Designing an antibody against a VRR-NUC domain-containing protein

How can an antibody grip a surface that mixes charged side chains with oily and aromatic ones? Covering nonpolar groups is generally favorable, but burying a charge without a partner is costly. This mostly helical site on a VRR-NUC domain-containing protein from Acetobacter poses that problem.

Target sequence: MSQHEEDRLHTFIWKAMQFMLPDDAVAWSNENRQCGPREGFRRKQRGCVPGVPDMVVNWKGRPLYIEIKTPKGTVSKVQRDMHKRLKAAGAAVAICRSLEDVVYFLETHDVPLKGAVMA

Starting antibody Fv: VH: QVQLVQSGAEVKKPGSSVKVSCKASGGSTDDIVISWVRQAPGQGLEYLGWIIIDEGVFKYNEKFKGRVTITADKSTSTAYMELSSLRSEDTAVYYCARHEWEDDSPRFFIAYWGQGTMVTVSS VL: DVVMTQSPLSLPVTLGQPASISCRSSQSHPRPYGVTYHYWFQQRPGQSPRRLIYKDSNRSSGVPDRFSGSGSGTDFTLKISRVEAEDVGVYYCMQEYNTRYTFGQGTKLEIK

This is the structural model for those sequences.
């Protein structure tokens, strides 16, 4: 799978979320671009942890992590291990392959999304 | 194989409360999702609510807000549904149902049903 | 509130003949902001419900291929291509809308 395709999906979802998230939600993206061994070593020294999900929505004191994948993209062992650790720490985590997946995840957790006319 | 075992039948008086348990076994022990549904004699199915056991996240039918409480004990993989201020029209078989998660997806779908618990409310 | 209306409520069928059950939702939920799915459950006499169809047209494991689900918008259908004696029971549709659930009132299928 092309990292470029995943980056486009990530950007699309992020932009849509800016219209959908309630005013009292705080969201951001984590930079996870691949790099060479020297930069990877430097990121590790600064406390960057491999497998952190691509986005987080913080709402009502609970972090909701979103791992973006293309429809055929695979989830690495490093990502799966991090997802388990985040859940054990009290966070919610989902793998999302479309905006619809993100909507399903956020609605499951009662995040009041804007723009749902036929809700 | 997935199994759901519910607590036994109960006879209750109006104004009291009932608490039905549903123990999940088989399948994944992580992120168990349990729905509650009831069926009055000779009637159709009526949805009550669901809970994700490990997270304590729940939703319930607004019709029962203030009377229904859905809880869980994650150490035993057991969900509970408590209905208070019982009336004769609450006489029904109460079912739990377990959802399945789609692999690598936030989506889950009702899949398996418990055997049902008859709750009779009579004077 | 969503209302799911089934038709017919009673369905006598000759063995070996096809059967069709309709379900209509009172509301349309356009995607992606309205994530909806439809289910069909079978409840044989004296038994718990059993899932036949989920996610509109996906057949559950172990459900014979004579059962099929279809539909769009507000109208959904369960079809049985050839009714067999073990198909006797009550059939329920259910709509899932953003993890909230609503059942239809049921259709009793009987062999004439």
């Amino acid at each position: 799978m092309s990292q470029h395709e995943e980056d486009r999906l990530h950007t699309f979802i992020w932009k849509a979320m800016q219209f959908m998230l309630p005013d009292d939600a705080v969201a951001w993206s984590n930079e996870n671009r691949q790099c060479g061994p020297r930069e990877g070593f430097r990121r590790k020294q600064r406390g960057c942890v491999p497998g952190v999900p691509d986005m987080v929505v913080n709402w009502k004191g609970r972090p909701l992590y979103i791992e973006i994948k293309t429809p055929k993209g695979t989830v690495s062992k490093v990502q799966r291990d991090m997802h388990k650790r985040l859940k054990a720490a009290g966070a919610a985590v989902a793998i999302c392959r479309s905006l619809e997946d993100v909507v399903y995840f956020l609605e499951t957790h009662d995040v009041p999304l804007k723009g749902a006319v036929m809700a | 194989q997935v199994q759901l075992v519910q607590s036994g039948a109960e006879v209750k008086k109006p104004g009291s409360s009932v608490k039905v348990s549903c123990k999940a076994s088989g399948g994944s022990t992580d992120d168990i999702v349990i729905s509650w549904v009831r069926q009055a004699p000779g009637q159709g199915l009526e949805y009550l609510g669901w809970i994700i056991i490990d997270e304590g996240v729940f939703k319930y039918n607004e019709k029962f807000k203030g009377r229904v409480t859905i809880t869980a004990d994650k150490s035993t993989s057991t969900a509970y549904m408590e209905l208070s201020s019982l009336r004769s029209e609450d006489t029904a078989v109460y079912y739990c149902a377990r959802h399945e998660w789609e692999d690598d997806s936030p989506r889950f779908f009702i899949a398996y049903w418990g055997q049902g618990t008859m709750v009779t409310v009579s004077s | 509130d969503v209302v799911m209306t089934q038709s017919p409520l009673s369905l006598p069928v000759t063995l070996g003949q096809p059967a069709s059950i309709s379900c209509r939702s009172s509301q349309s939920h356009p995607r992606p902001y309205g994530v909806t799915y439809h289910y069909w459950f079978q409840q044989r006499p004296g038994q718990s419900p059993r899932r036949l169809i989920y996610k509109d047209s996906n057949r559950s494991s172990g459900v014979p291929d004579r059962f099929s689900g279809s539909g769009s918008g507000t109208d959904f259908t369960l079809k049985i291509s050839r009714v067999e004696a073990e198909d006797v029971g009550v059939y329920y549709c259910m709509q899932e809308y953003n993890t909230r659930y609503t059942f239809g009132q049921g259709t009793k299928l009987e062999i004439k």

All structures and binding effects described here come from a structure prediction model, with no laboratory measurement behind them. Residues are numbered sequentially along each chain, without an antibody numbering scheme. Each candidate is built from, and compared with, the best design so far, called the reference.

1. What do heavy-chain F108P in CDR-H3 and light-chain P30V in CDR-L1 do together? Result: They are predicted to diminish binding sharply. In the reference, heavy-chain F108 rests against target T108 and its backbone hydrogen-bonds to target Y104, while light-chain P30 has no steady partner. The candidate cannot be placed reliably, and the start remains the reference.

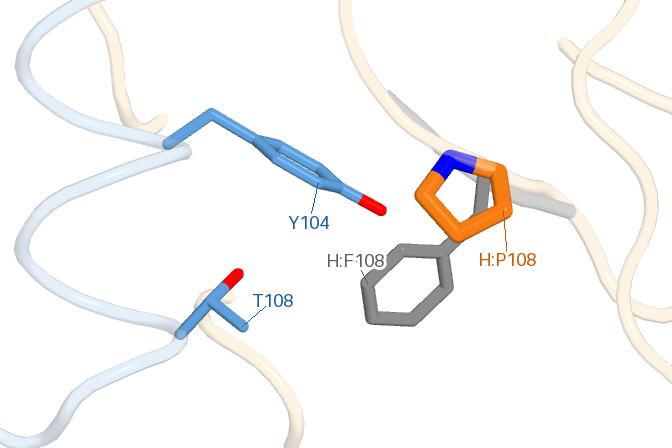
Heavy-chain F108P overlaid on the reference pose, with the old side chain gray, the new one orange and target Y104 and T108 blue. Each close-up shows one of several predicted models, with close polar atoms joined by dashes; the text goes by what most predictions agree on, which may be fewer bonds.

2. How does light-chain P30V/R31L in CDR-L1 fare? Result: Predicted affinity is much higher, and this becomes the reference. Neither original residue touches the target consistently, but the new leucine meets target V103, E107 and L113. The pose shifts, bringing light-chain Y33 against target L99 and light-chain R100 into a salt bridge with target E107. Nonpolar packing plausibly helps, although neither mutation is tested alone.

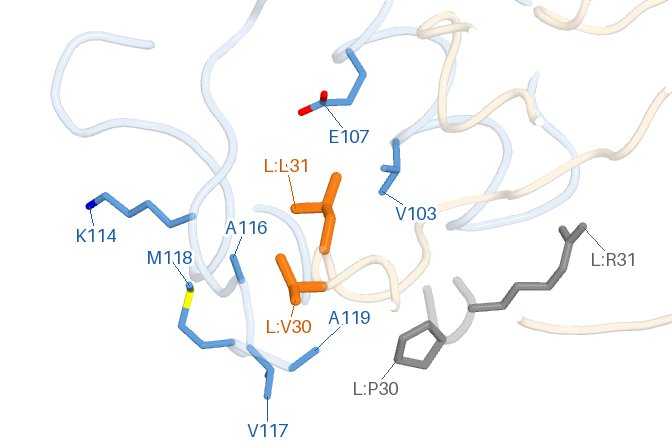
Light-chain P30V/R31L near target V103, E107 and A116, with the old binder overlaid on the new pose.

3. What about heavy-chain F108P by itself? Result: The modelled interaction gets far weaker. No dependable pose emerges, so this mutation alone is enough to do harm. Proline lacks both an aromatic ring and a backbone NH, which probably costs the contacts with target T108 and Y104.

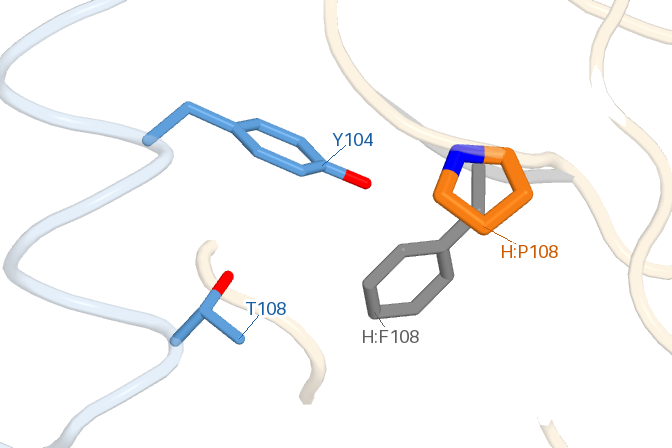
Heavy-chain F108P on the reference pose, beside target Y104 and T108.

4. What follows from light-chain R100L in CDR-L3? Result: Predicted affinity is lower. Leucine cannot keep arginine's salt bridge to target E107, and heavy-chain K59 loses its bridge to target D110. Added packing elsewhere, on target C96 and M20, apparently fails to compensate.

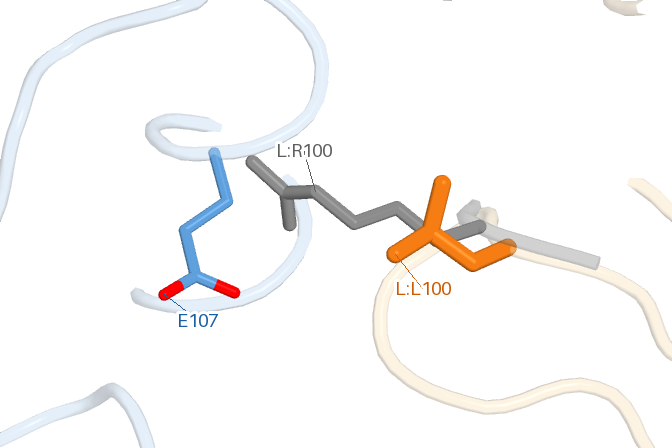
Light-chain R100L beside target E107.

5. How does CDR-H3 respond to heavy-chain P106N/F108S? Result: The pair is predicted to diminish binding greatly. The original proline lies against target D101 and F105, and the phenylalanine against target T108. Small polar replacements may forfeit that packing, but the new pose is too uncertain to tell.

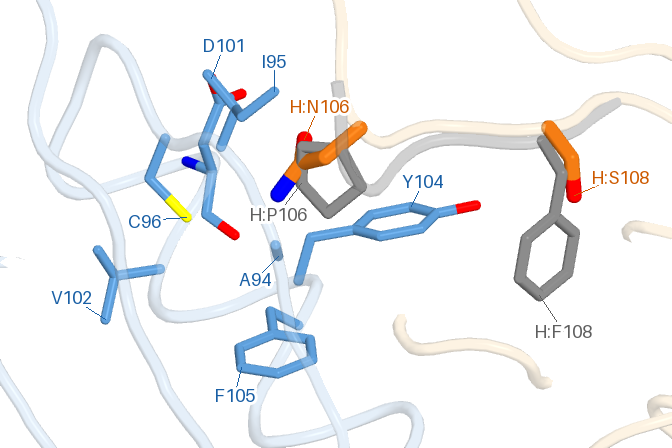
Heavy-chain P106N/F108S on the reference pose, near target D101, Y104 and F105.

6. What is the effect of heavy-chain R107N in the same loop? Result: Predicted affinity falls steeply. Arginine forms a salt bridge with target D101 and lies along target Y104. Shorter, neutral asparagine presumably cannot fill both roles, and no reliable placement is found.

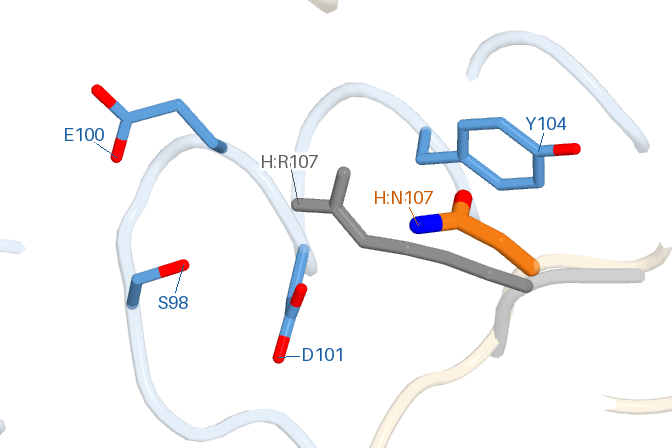
Heavy-chain R107N on the reference pose, near target E100, D101 and Y104.

7. What if heavy-chain R107Y accompanies light-chain P32L in CDR-L1? Result: The modelled interaction gets much weaker. Tyrosine still touches target Y104 and hydrogen-bonds to target D101, but the salt bridge is gone. The light-chain position trades target G115 and A116 for M118. Both replacements of heavy-chain R107 remove a positive charge, suggesting that it matters, though the leucine may contribute here.

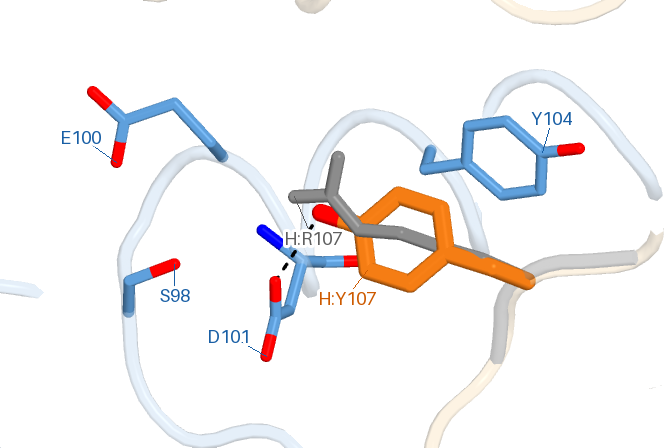
Heavy-chain R107Y with target E100, D101 and Y104.

8. Where do heavy-chain W50N in CDR-H2 and light-chain E96Q in CDR-L3 lead? Result: They are predicted to boost binding, and both are carried forward. Asparagine gives up tryptophan's contact with target T108, while glutamine keeps glutamate's hydrogen bond to target Y104. Heavy-chain F108 and light-chain N98 now also pack against that tyrosine, which may explain the gain.

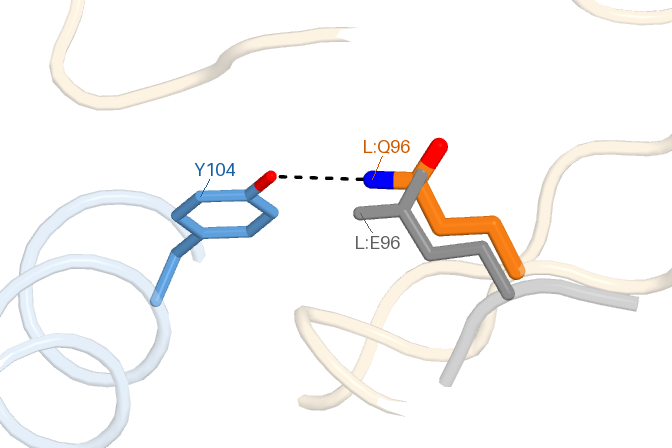
Light-chain E96Q beside target Y104.

9. What happens when light-chain Q96E restores the glutamate? Result: Predicted affinity is lower, so glutamine stays. The hydrogen bond to target Y104 survives, but heavy-chain F108 no longer packs on that ring. This isolates a benefit of glutamine, perhaps because a neutral amide is easier to accommodate beside an acidic helix.

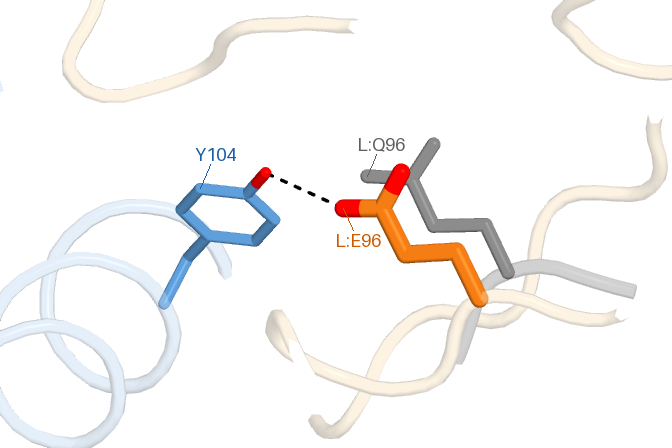
Light-chain Q96E beside target Y104.

10. How do heavy-chain I52L in CDR-H2 and light-chain Y97F in CDR-L3 perform? Result: The modelled interaction becomes far weaker, with no trustworthy pose. The original isoleucine only grazes target T108 and H109, and the tyrosine has no lasting target contact. The contacts do not explain so large an effect.

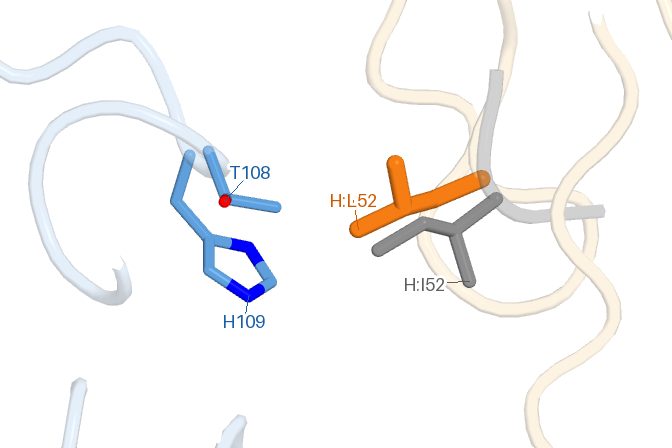
Heavy-chain I52L near target T108 and H109.

11. What comes of heavy-chain D104E in CDR-H3 with light-chain R100M? Result: Predicted affinity is much lower. Aspartate pairs with target R80, whereas the longer glutamate pairs with target R97, keeping contact with target I95 and adding V75. Methionine loses arginine's marginal contacts with target E107 and V117. The acid's reach may matter, but the two effects cannot be separated.

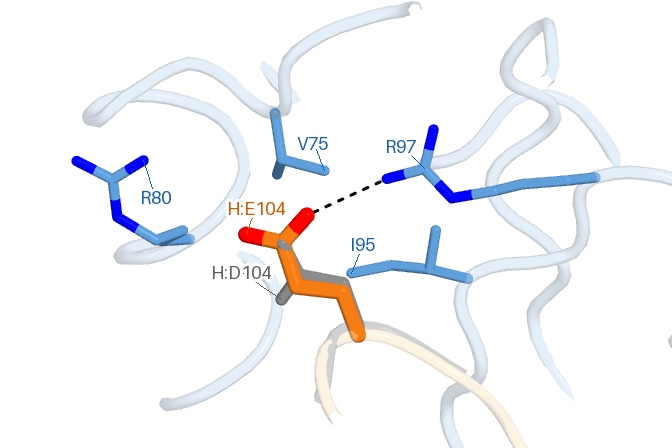
Heavy-chain D104E among target V75, R80, I95 and R97.

12. How does heavy-chain P106N combine with light-chain L31F? Result: Together they are predicted to diminish binding severely. In the reference, the proline sits against target D101 and F105, and the leucine now against target A116. Lost loop rigidity or added bulk could be responsible, but the candidate has no credible pose to inspect.

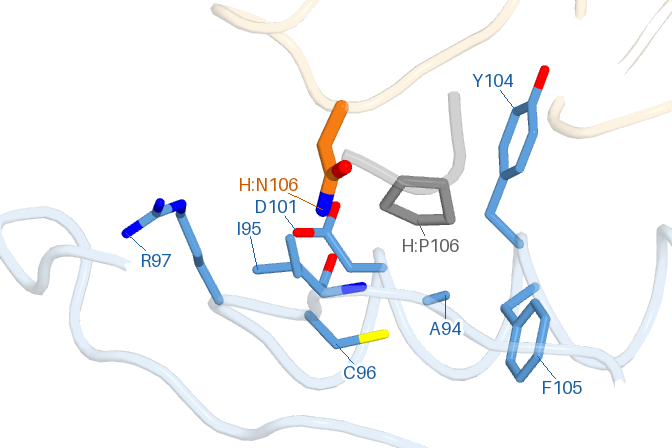
Heavy-chain P106N on the reference pose, near target I95, D101 and F105.

13. What does heavy-chain F58T in CDR-H2 bring? Result: The modelled interaction gets stronger, making this the reference. Either side chain merely brushes target D110, so the effect seems indirect. Heavy-chain K59 gains packing on target D110, heavy-chain P106 meets target Y104, and heavy-chain R107 hydrogen-bonds to the backbone of target E100. Meanwhile, heavy-chain D31 loses its salt bridge to target K87, and light-chain T99 leaves target Y104.

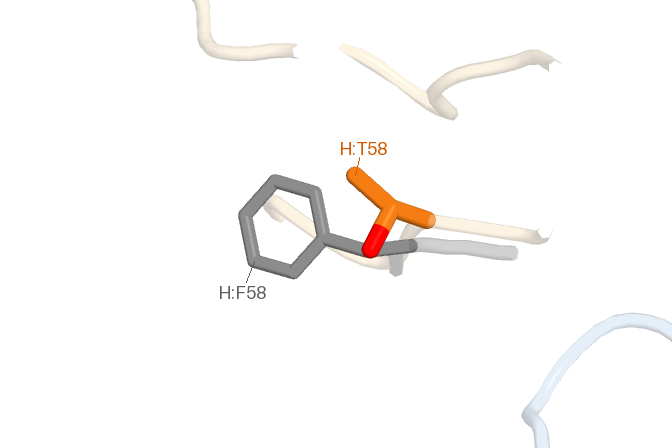
Heavy-chain F58T, with no target residue near enough to draw.

14. What happens with heavy-chain K59N/D104Y, spanning CDR-H2 and CDR-H3? Result: Predicted affinity drops sharply. The salt bridges to target D110 and R80 vanish. Asparagine instead hydrogen-bonds to the backbone of target T108, and tyrosine's backbone to target R97. These neutral contacts appear to be poor substitutes for the charge pairs.

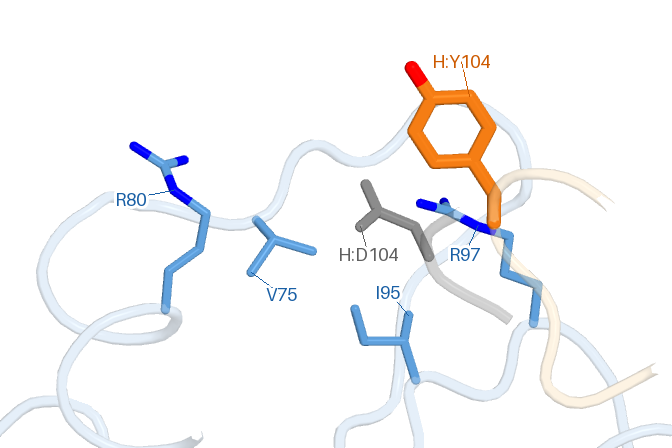
Heavy-chain D104Y among target V75, R80, I95 and R97.

15. How does heavy-chain P106V fare alongside light-chain Q96E? Result: The modelled interaction is much weaker. Valine keeps proline's contacts, adds target A94 and forms a backbone hydrogen bond with target I95. Glutamate, like glutamine in this reference, only skims target Y104, and some packing on target D110 and E107 is lost elsewhere. Since light-chain Q96E is unfavorable alone, valine cannot take all the blame.

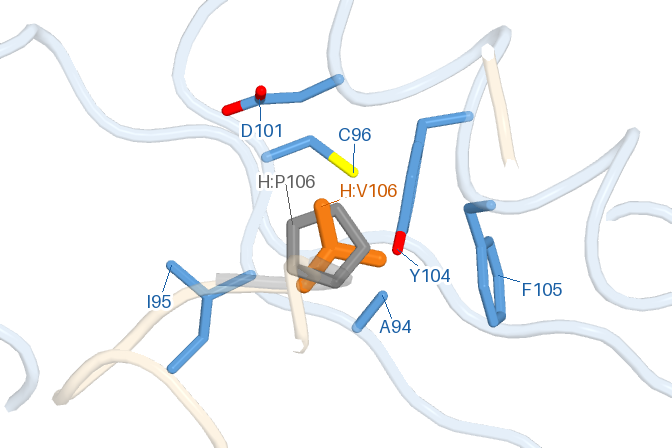
Heavy-chain P106V with target A94, I95, D101, Y104 and F105.

16. What does light-chain Y33N/N98W do across CDR-L1 and CDR-L3? Result: It is predicted to diminish binding greatly. Tyrosine covers target M20, L99 and V103, whereas its replacement contacts target E100. Tryptophan lies against target E100, V103 and Y104 but loses asparagine's hydrogen bond to target E107. Uncovering the oily patch and losing that bond are both plausible costs.

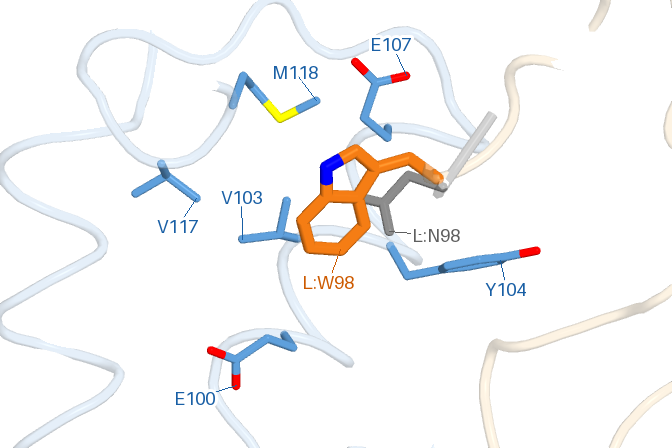
Light-chain N98W near target E100, V103, Y104 and E107.

The best design overall is candidate 13, carrying heavy-chain W50N/F58T and light-chain P30V/R31L/E96Q. Its interface is modelled with confidence, and its predicted affinity is far higher than the start's.

Final sequence: VH: QVQLVQSGAEVKKPGSSVKVSCKASGGSTDDIVISWVRQAPGQGLEYLGNIIIDEGVTKYNEKFKGRVTITADKSTSTAYMELSSLRSEDTAVYYCARHEWEDDSPRFFIAYWGQGTMVTVSS VL: DVVMTQSPLSLPVTLGQPASISCRSSQSHVLPYGVTYHYWFQQRPGQSPRRLIYKDSNRSSGVPDRFSGSGSGTDFTLKISRVEAEDVGVYYCMQQYNTRYTFGQGTKLEIK

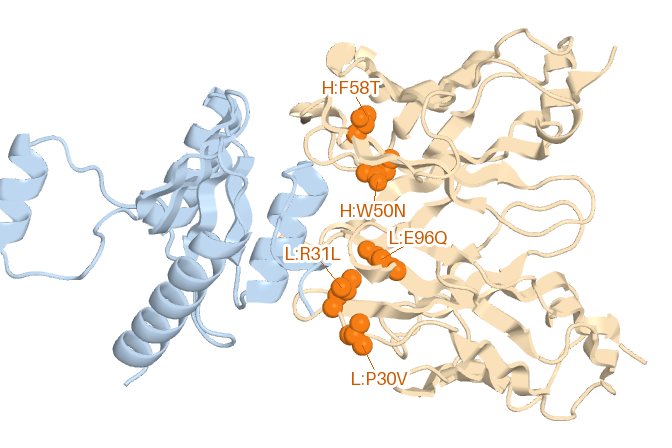
The whole final complex, with the target pale blue, the binder pale orange and side chains that differ from the start as orange spheres.

What, then, does this target want? The predictions favor a CDR-H3 with heavy-chain D104 offering a short acid to target R80, heavy-chain P106 packing on target F105, heavy-chain R107 supplying a positive charge to target D101, and heavy-chain F108 providing a ring and a backbone hydrogen bond at target Y104. Alongside, heavy-chain E55 and K59 complement the charges of target R62 and D110.

On the light chain, they favor aromatic Y33 over the target's nonpolar patch, neutral amides at positions 96 and 98 near target Y104, and the V30/L31 pair. Threonine is preferred to phenylalanine at heavy-chain position 58, despite little direct contact. The predictions argue against proline at heavy-chain position 108, glutamate at light-chain position 96, and giving up the CDR-H3 salt bridges, even when new contacts appear in exchange.